Scientist: The target is an ArsR family transcriptional regulator from Hyphomonadaceae: MPNSKISPTPFPMDTSNLTNSRIGEAVDVMKALSNETRLKILCALLDGEKSVNQLAEYTNQLLPSVSQHLSKMRAADLVASRREAQTIYYRATEGIGHSVVEALCKFYKT

The starting binder is a nanobody: QLQLQESGPGLVKPSETLSLTCTVSGGSVTSPFSLNSWIRQPPGKGLEWIGHIYGGENTNYNPSLKNRVTISVDTSKNQFSLKLSSVTAADTAVYYCARIAFIVGMIHSRGQGTLVTVSS

The two are predicted to dock like this:
């Protein structure tokens, strides 16, 4: 047989097991934002904090529905809450949600 | 908490220019997420969108009004403005400024409105 310089098995194209891949985090953000109500909630919070009642009024949604949306968004680190007296206020976190909406705004302004 | 307040003359003569200012407090007049908008309601009629400005210069105007409308921003005063030229009695209305979420079209904040009457 001819002498061949065939390399060993090719280096794997998917190295997620060898590196700390962010693909799961990225998918979770996209899933959380792929909903009209959640996108409305995020955009409202980018312009200031809102209570759950204010978000329900803003989105024309029932409180349990808004709370479920907020839970999904919190799990994706898109929103955070704070308590002031007897009211819980939500804000958009500084991070990927802010960047995604900014990218959409920059794209559609042209 | 972001707040908007309209100001300007309540009476304008026919053929002159209607000029209103919206003062923004509790936040910046410019936002990458929002449209600074003007809306009016003539007596006994529905709301009519006049136009908006995104950032300092990206304007969109109601086609039925666009030749008469100018919207601008003054960042030094944290204000945005409406000029409506060549007014007639048909331009008598309550005028509102509003800040609208660009992507989803929802109102962030709105002024209480100011009546402008076009009369001799």

Colleague: The structures and binding effects here may be plausible, but all are computed rather than measured.

Scientist: Numbering the nanobody sequentially along its chain, what does F33L in CDR1 do?

Colleague: It is expected to hurt, so the starting design stays. Leucine is smaller than phenylalanine and still hydrophobic, but neither design can be placed reliably on the target, so contacts offer no explanation.

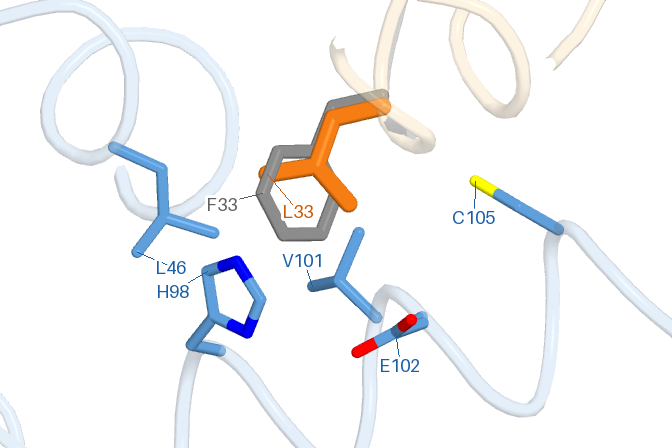
F33L, with the old side chain in gray, the new one in orange, and target residues L46, H98, V101, E102 and C105 in blue. Only one of the repeated predictions is pictured each time, with dashes for its possible hydrogen bonds; the discussion ignores those that don't recur across predictions.

Scientist: And A101K, in CDR3?

Colleague: Predicted affinity is lower than for the starting design, so alanine stays. A methyl group becomes a long, positively charged side chain, but the binding position remains uncertain, and so does the cause.

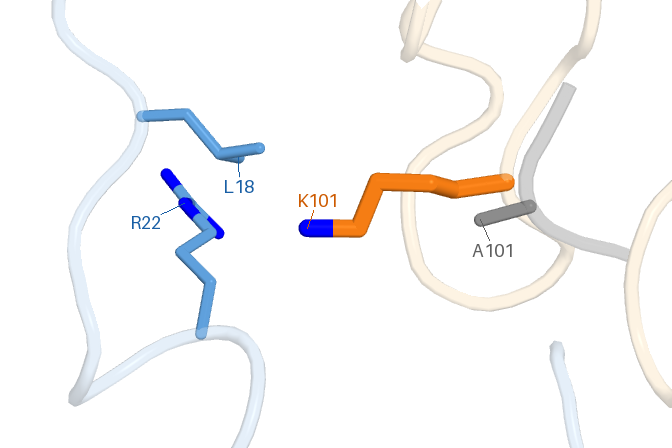
A101K with target residues L18 and R22, the old binder laid onto the new pose.

Scientist: What about H108V, also in CDR3?

Colleague: That replacement is expected to help greatly, and the variant becomes the best design so far. The nanobody now has a well-defined position. Its V108 rests against target A44 and D47, where a helix gives way to a loop, and makes a backbone hydrogen bond to target K50. A compact, branched side chain probably fits there better than the histidine ring.

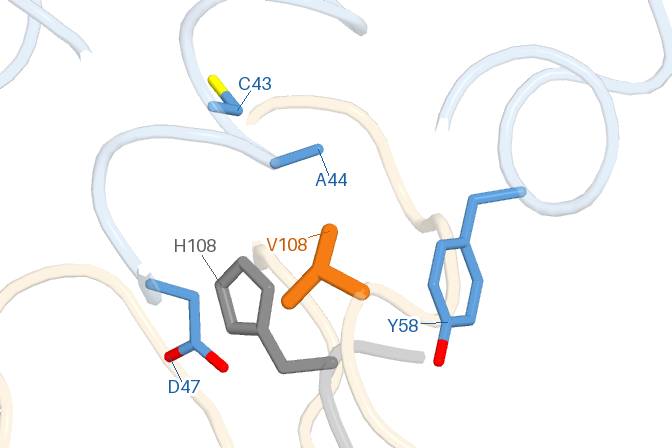
H108V with target residues C43, A44, D47 and Y58.

Scientist: With V108 carried forward, how does F102V in CDR3 fare?

Colleague: Predicted affinity is about the same, and phenylalanine is kept. The ring lies against target C105, while valine touches both C105 and K109. A smaller hydrophobic group seems to be enough here.

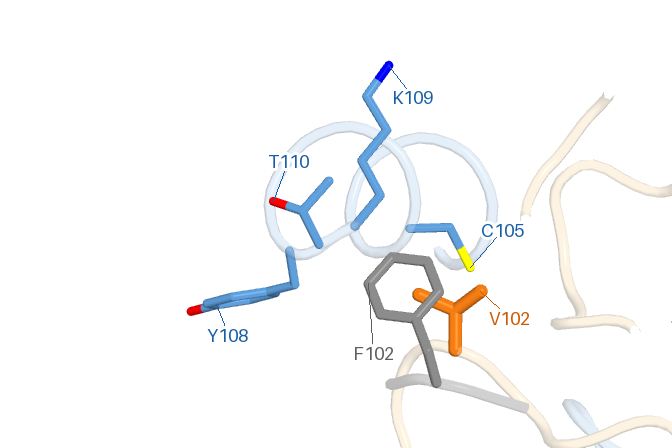
F102V with target residues C105, Y108, K109 and T110.

Scientist: And I103L, next door?

Colleague: It is expected to make little difference, so isoleucine stays. Isoleucine contacts L104, C105 and Y108 on one target helix. Leucine keeps L104 but otherwise turns to L39 and C43 on another. The two isomers apparently find comparable nonpolar surfaces.

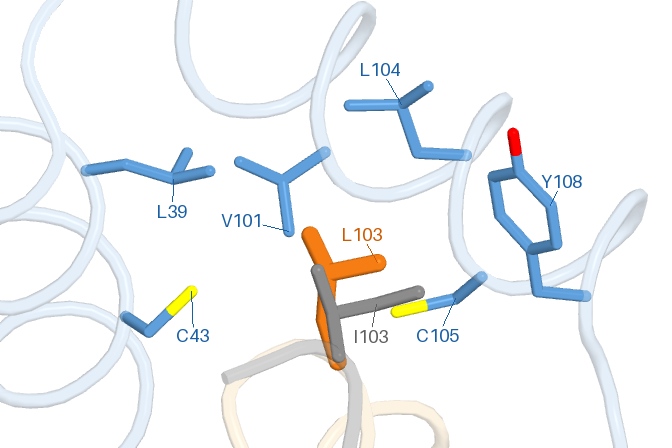
I103L with target residues L39, C43, L104, C105 and Y108.

Scientist: What happens with V108T?

Colleague: Predicted affinity hardly moves, and valine stays. Threonine has a similar shape, keeps valine's contacts and adds a hydrogen bond to target D47. Elsewhere, binder L2 reaches D47, while binder I103 loses target C105. The new bond may only repay the cost of taking a hydroxyl out of water.

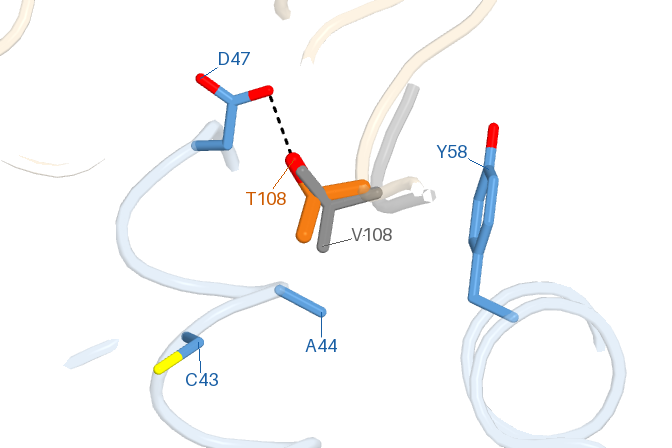
V108T with target residues C43, A44, D47 and Y58.

Scientist: How about R99H, in CDR3?

Colleague: This one is expected to hurt. Arginine lies against target D47 and forms a salt bridge with it. Histidine still touches D47 and hydrogen bonds to it, but is shorter and mostly uncharged. Binder L2, Y54 and S109 gain contacts with target D47, K109 and K50, respectively, which apparently cannot make up for the lost charge pair. Arginine stays.

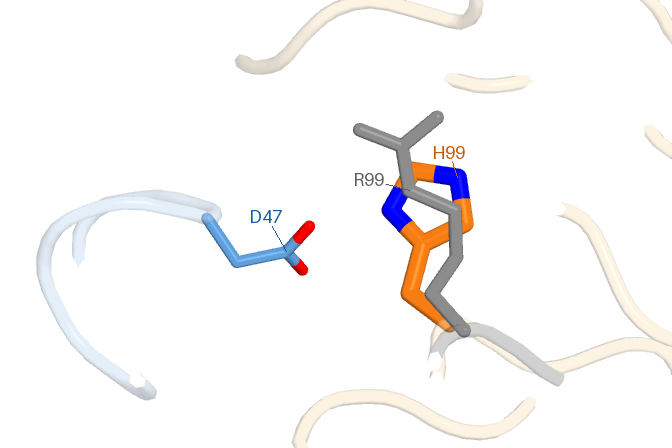
R99H with target residue D47.

Scientist: What does F102D do?

Colleague: Predicted affinity is far lower, and the variant has no reliable placement. Phenylalanine and valine both offer target C105 a nonpolar surface. Aspartate brings a charge that is probably costly to bury there.

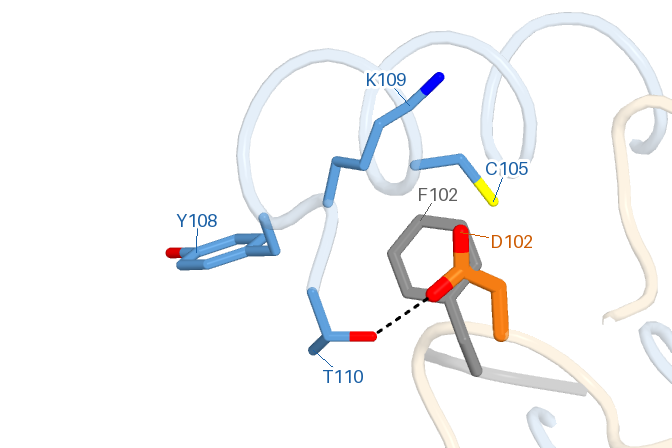
F102D with target residues C105, Y108, K109 and T110.

Scientist: And I103W?

Colleague: It is expected to hurt badly. Isoleucine sits against target L104, C105 and Y108, whereas with tryptophan the nanobody's position becomes uncertain. Since leucine is tolerated, the likely problem is fitting a bulky double ring between the target helices.

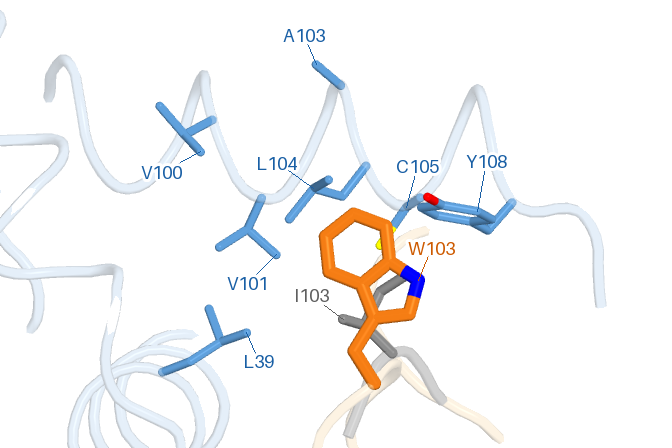
I103W laid onto the earlier design's pose, with target residues including L39, V101, L104, C105 and Y108.

Scientist: What comes of R99G?

Colleague: Much lower predicted affinity, with no dependable binding arrangement. Glycine removes the side chain that pairs with target D47 and makes the backbone more flexible, and either could matter. Taken with histidine's milder loss, this suggests that engaging D47 is important.

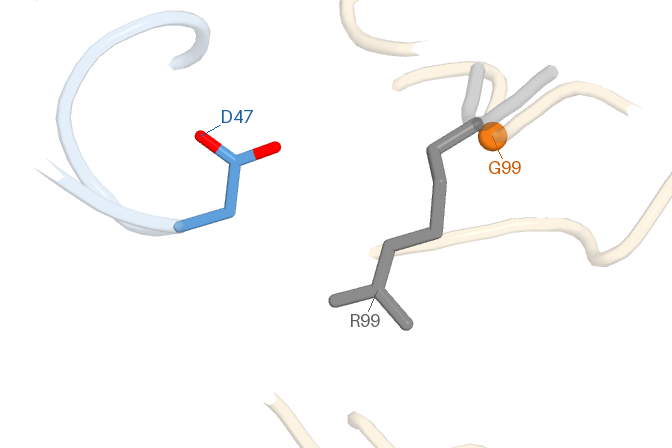
R99G with target residue D47.

Scientist: Over in CDR2, what about N58G?

Colleague: Predicted affinity is essentially unchanged, so asparagine stays. It only grazes T110 at the end of the target chain, and glycine makes no lasting contact. The position appears peripheral.

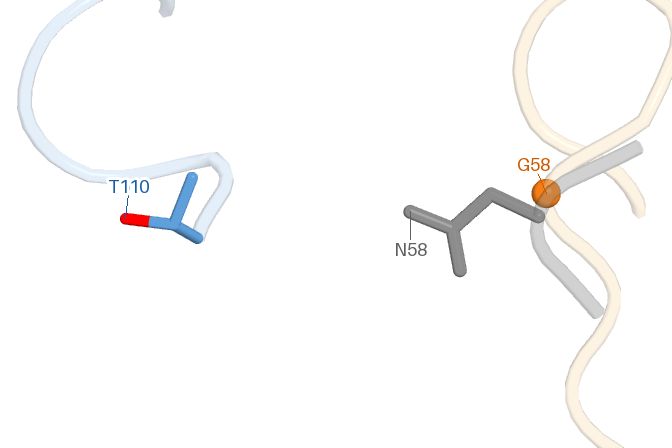
N58G with target residue T110.

Scientist: And S109F, at the end of CDR3?

Colleague: That is expected to hurt a great deal. Serine hydrogen bonds to target D47, and with phenylalanine the complex is no longer well defined. The ring cannot make that bond and may crowd the target loop, though this variant cannot separate the two effects.

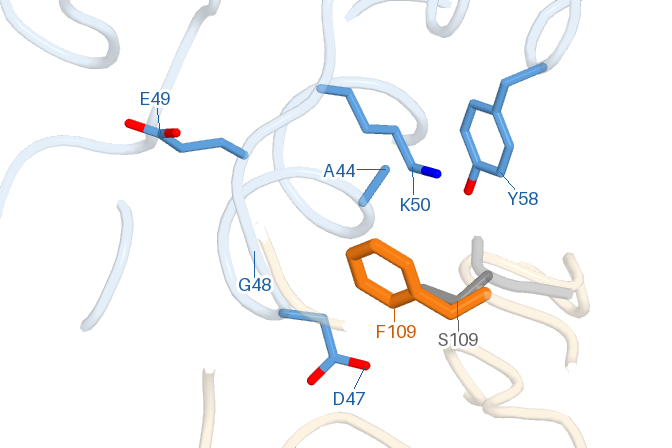
S109F with target residues A44, D47, G48, E49, K50 and Y58.

Scientist: Back in CDR1, how does F33E compare with the best design so far?

Colleague: Its predicted affinity is lower. Phenylalanine covers target L46, H98, V101, E102 and C105. Glutamate keeps the packing against C105 but puts a negative charge near E102, so repulsion and lost packing probably both contribute. Binder Q1 and L2 gain contacts along the target loop from D47 to E49, while binder S34 loses its hydrogen bond to D47, and R99 and V108 lose their packing against it.

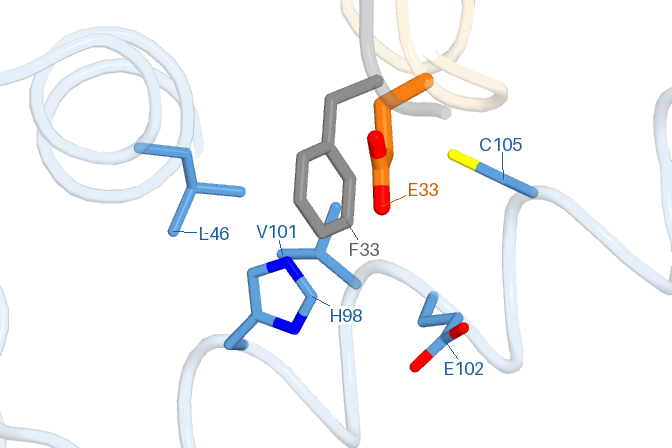
F33E with target residues L46, H98, V101, E102 and C105.

Scientist: What about its neighbour, S34F?

Colleague: The replacement is expected to help, and it joins V108 in the best design so far. Serine's hydrogen bond to target D47 gives way to a ring lying against L46 and D47, and binder L2 also meets D47. Covering nonpolar surface at this helix end seems worth more than the polar bond.

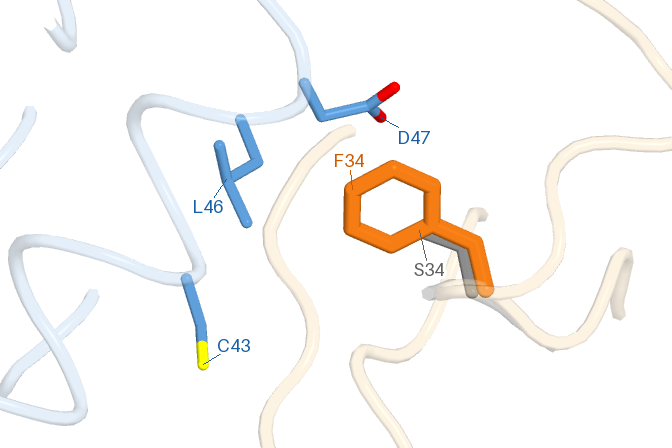
S34F with target residues C43, L46 and D47.

Scientist: On that background, what does V108L do?

Colleague: Predicted affinity is far lower, so valine stays. Leucine still touches target A44 and D47 and reaches Y58, but the backbone hydrogen bond moves from K50 to Y58. Binder F102 gains target Y108, and binder M106 trades target T59 for A44. Binder F33 loses target C105, and binder S109 loses its hydrogen bond to D47. The longer side chain may shift the loop, which would fit valine and threonine both faring better than histidine.

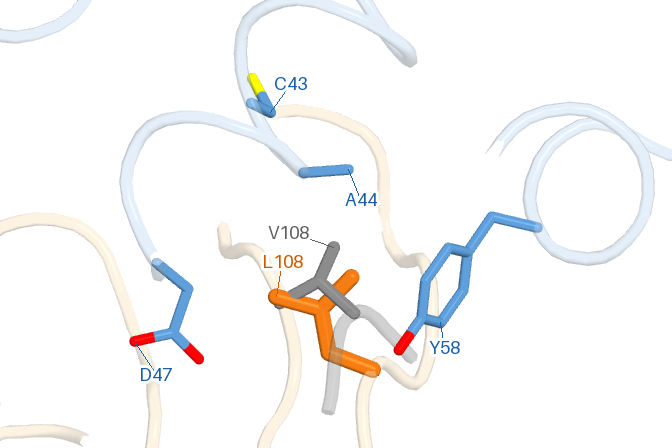
V108L with target residues C43, A44, D47 and Y58.

Scientist: And F33L, made on the best design so far?

Colleague: Here predicted affinity is higher, and leucine is carried forward. It gives up target L46 but keeps H98, V101, E102 and C105, while binder A101 gains target C43 and binder F102 gains target Y108. With binder F34 now covering L46, a smaller neighbour may let the loops settle closer. The same replacement is expected to hurt the starting design, but that lacks both F34 and V108, so neither alone can be credited with the reversal.

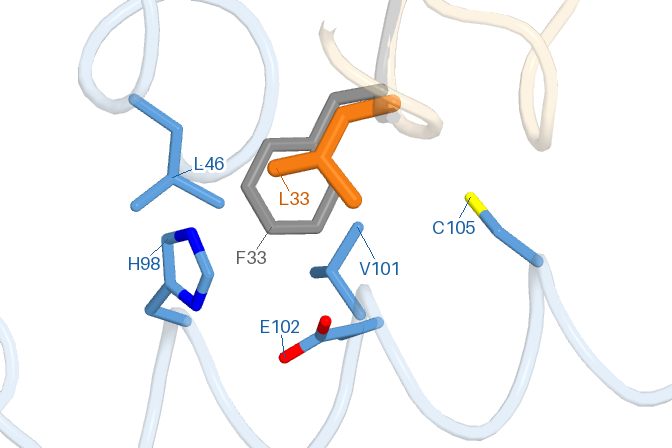
F33L with target residues L46, H98, V101, E102 and C105.

Scientist: How does F34Y turn out?

Colleague: It is expected to hurt, so phenylalanine stays. Tyrosine keeps the contacts with target L46 and D47 and adds hydrogen bonds to the backbone of C43 and D47, but binder L33 loses target H98. Accommodating the hydroxyl may disturb nearby packing by more than those bonds repay.

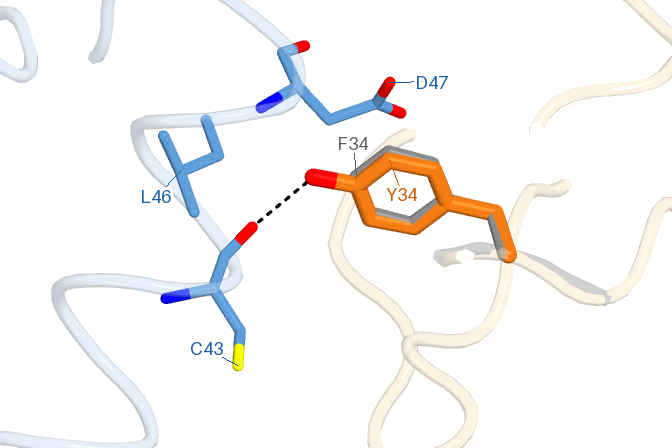
F34Y with target residues C43, L46 and D47.

Scientist: What about L33Q?

Colleague: Predicted affinity is much lower. Glutamine hydrogen bonds to target H98 and still touches C105, but leucine's packing against H98, V101 and E102 is gone. As with glutamate, a polar group seems a poor substitute for hydrophobic cover on this helix.

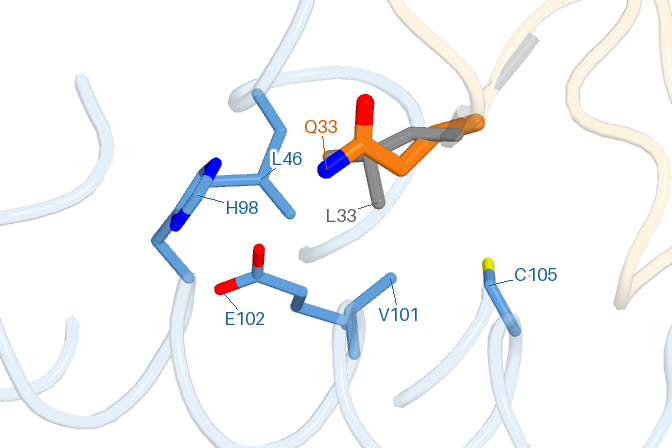
L33Q with target residues L46, H98, V101, E102 and C105.

Scientist: And I103T, in CDR3?

Colleague: That replacement is expected to hurt. In this design isoleucine touches target L104 and Y108, while the smaller, more polar threonine reaches only L104. Alongside the leucine and tryptophan variants, this points to a preference for a medium-sized aliphatic side chain.

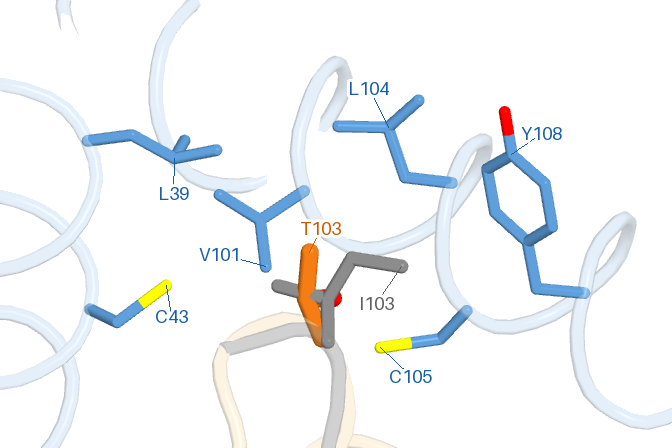
I103T with target residues L39, C43, V101, L104, C105 and Y108.

Scientist: Which design ranks highest overall?

Colleague: The one with F33L, S34F and H108V, which has a confidently modelled interface and far higher predicted affinity than the start: QLQLQESGPGLVKPSETLSLTCTVSGGSVTSPLFLNSWIRQPPGKGLEWIGHIYGGENTNYNPSLKNRVTISVDTSKNQFSLKLSSVTAADTAVYYCARIAFIVGMIVSRGQGTLVTVSS

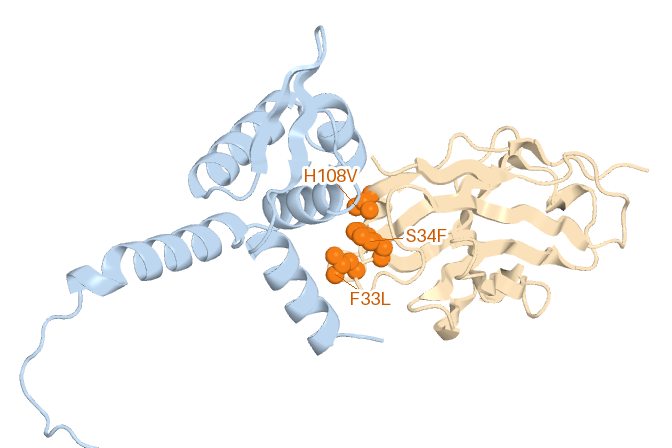
The whole final complex, with the target in pale blue, the binder in pale orange and the side chains that differ from the start as orange spheres.

Scientist: So what does this target want from a binder?

Colleague: The predictions favor hydrophobic cover on its helices and polar partners for its D47. In the binder's CDR1, that means leucine at 33 alongside phenylalanine at 34. In CDR3, they favor phenylalanine or valine at 102, isoleucine or leucine at 103, and a compact, beta-branched valine or threonine at 108. Binder R99 supplies the salt bridge to target D47, and binder S109 hydrogen bonds to it.

Binder A101, V104, M106 and I107 add further packing, and in the framework L2 touches target D47 while R110 pairs with target E57, though these variants say little about alternatives there.

The predictions argue against glutamate or glutamine at binder position 33, tyrosine at 34, aspartate at 102, threonine at 103, extra bulk at 103, 108 or 109, and giving up R99. They also favor preserving close packing over adding a hydrogen bond that disturbs it.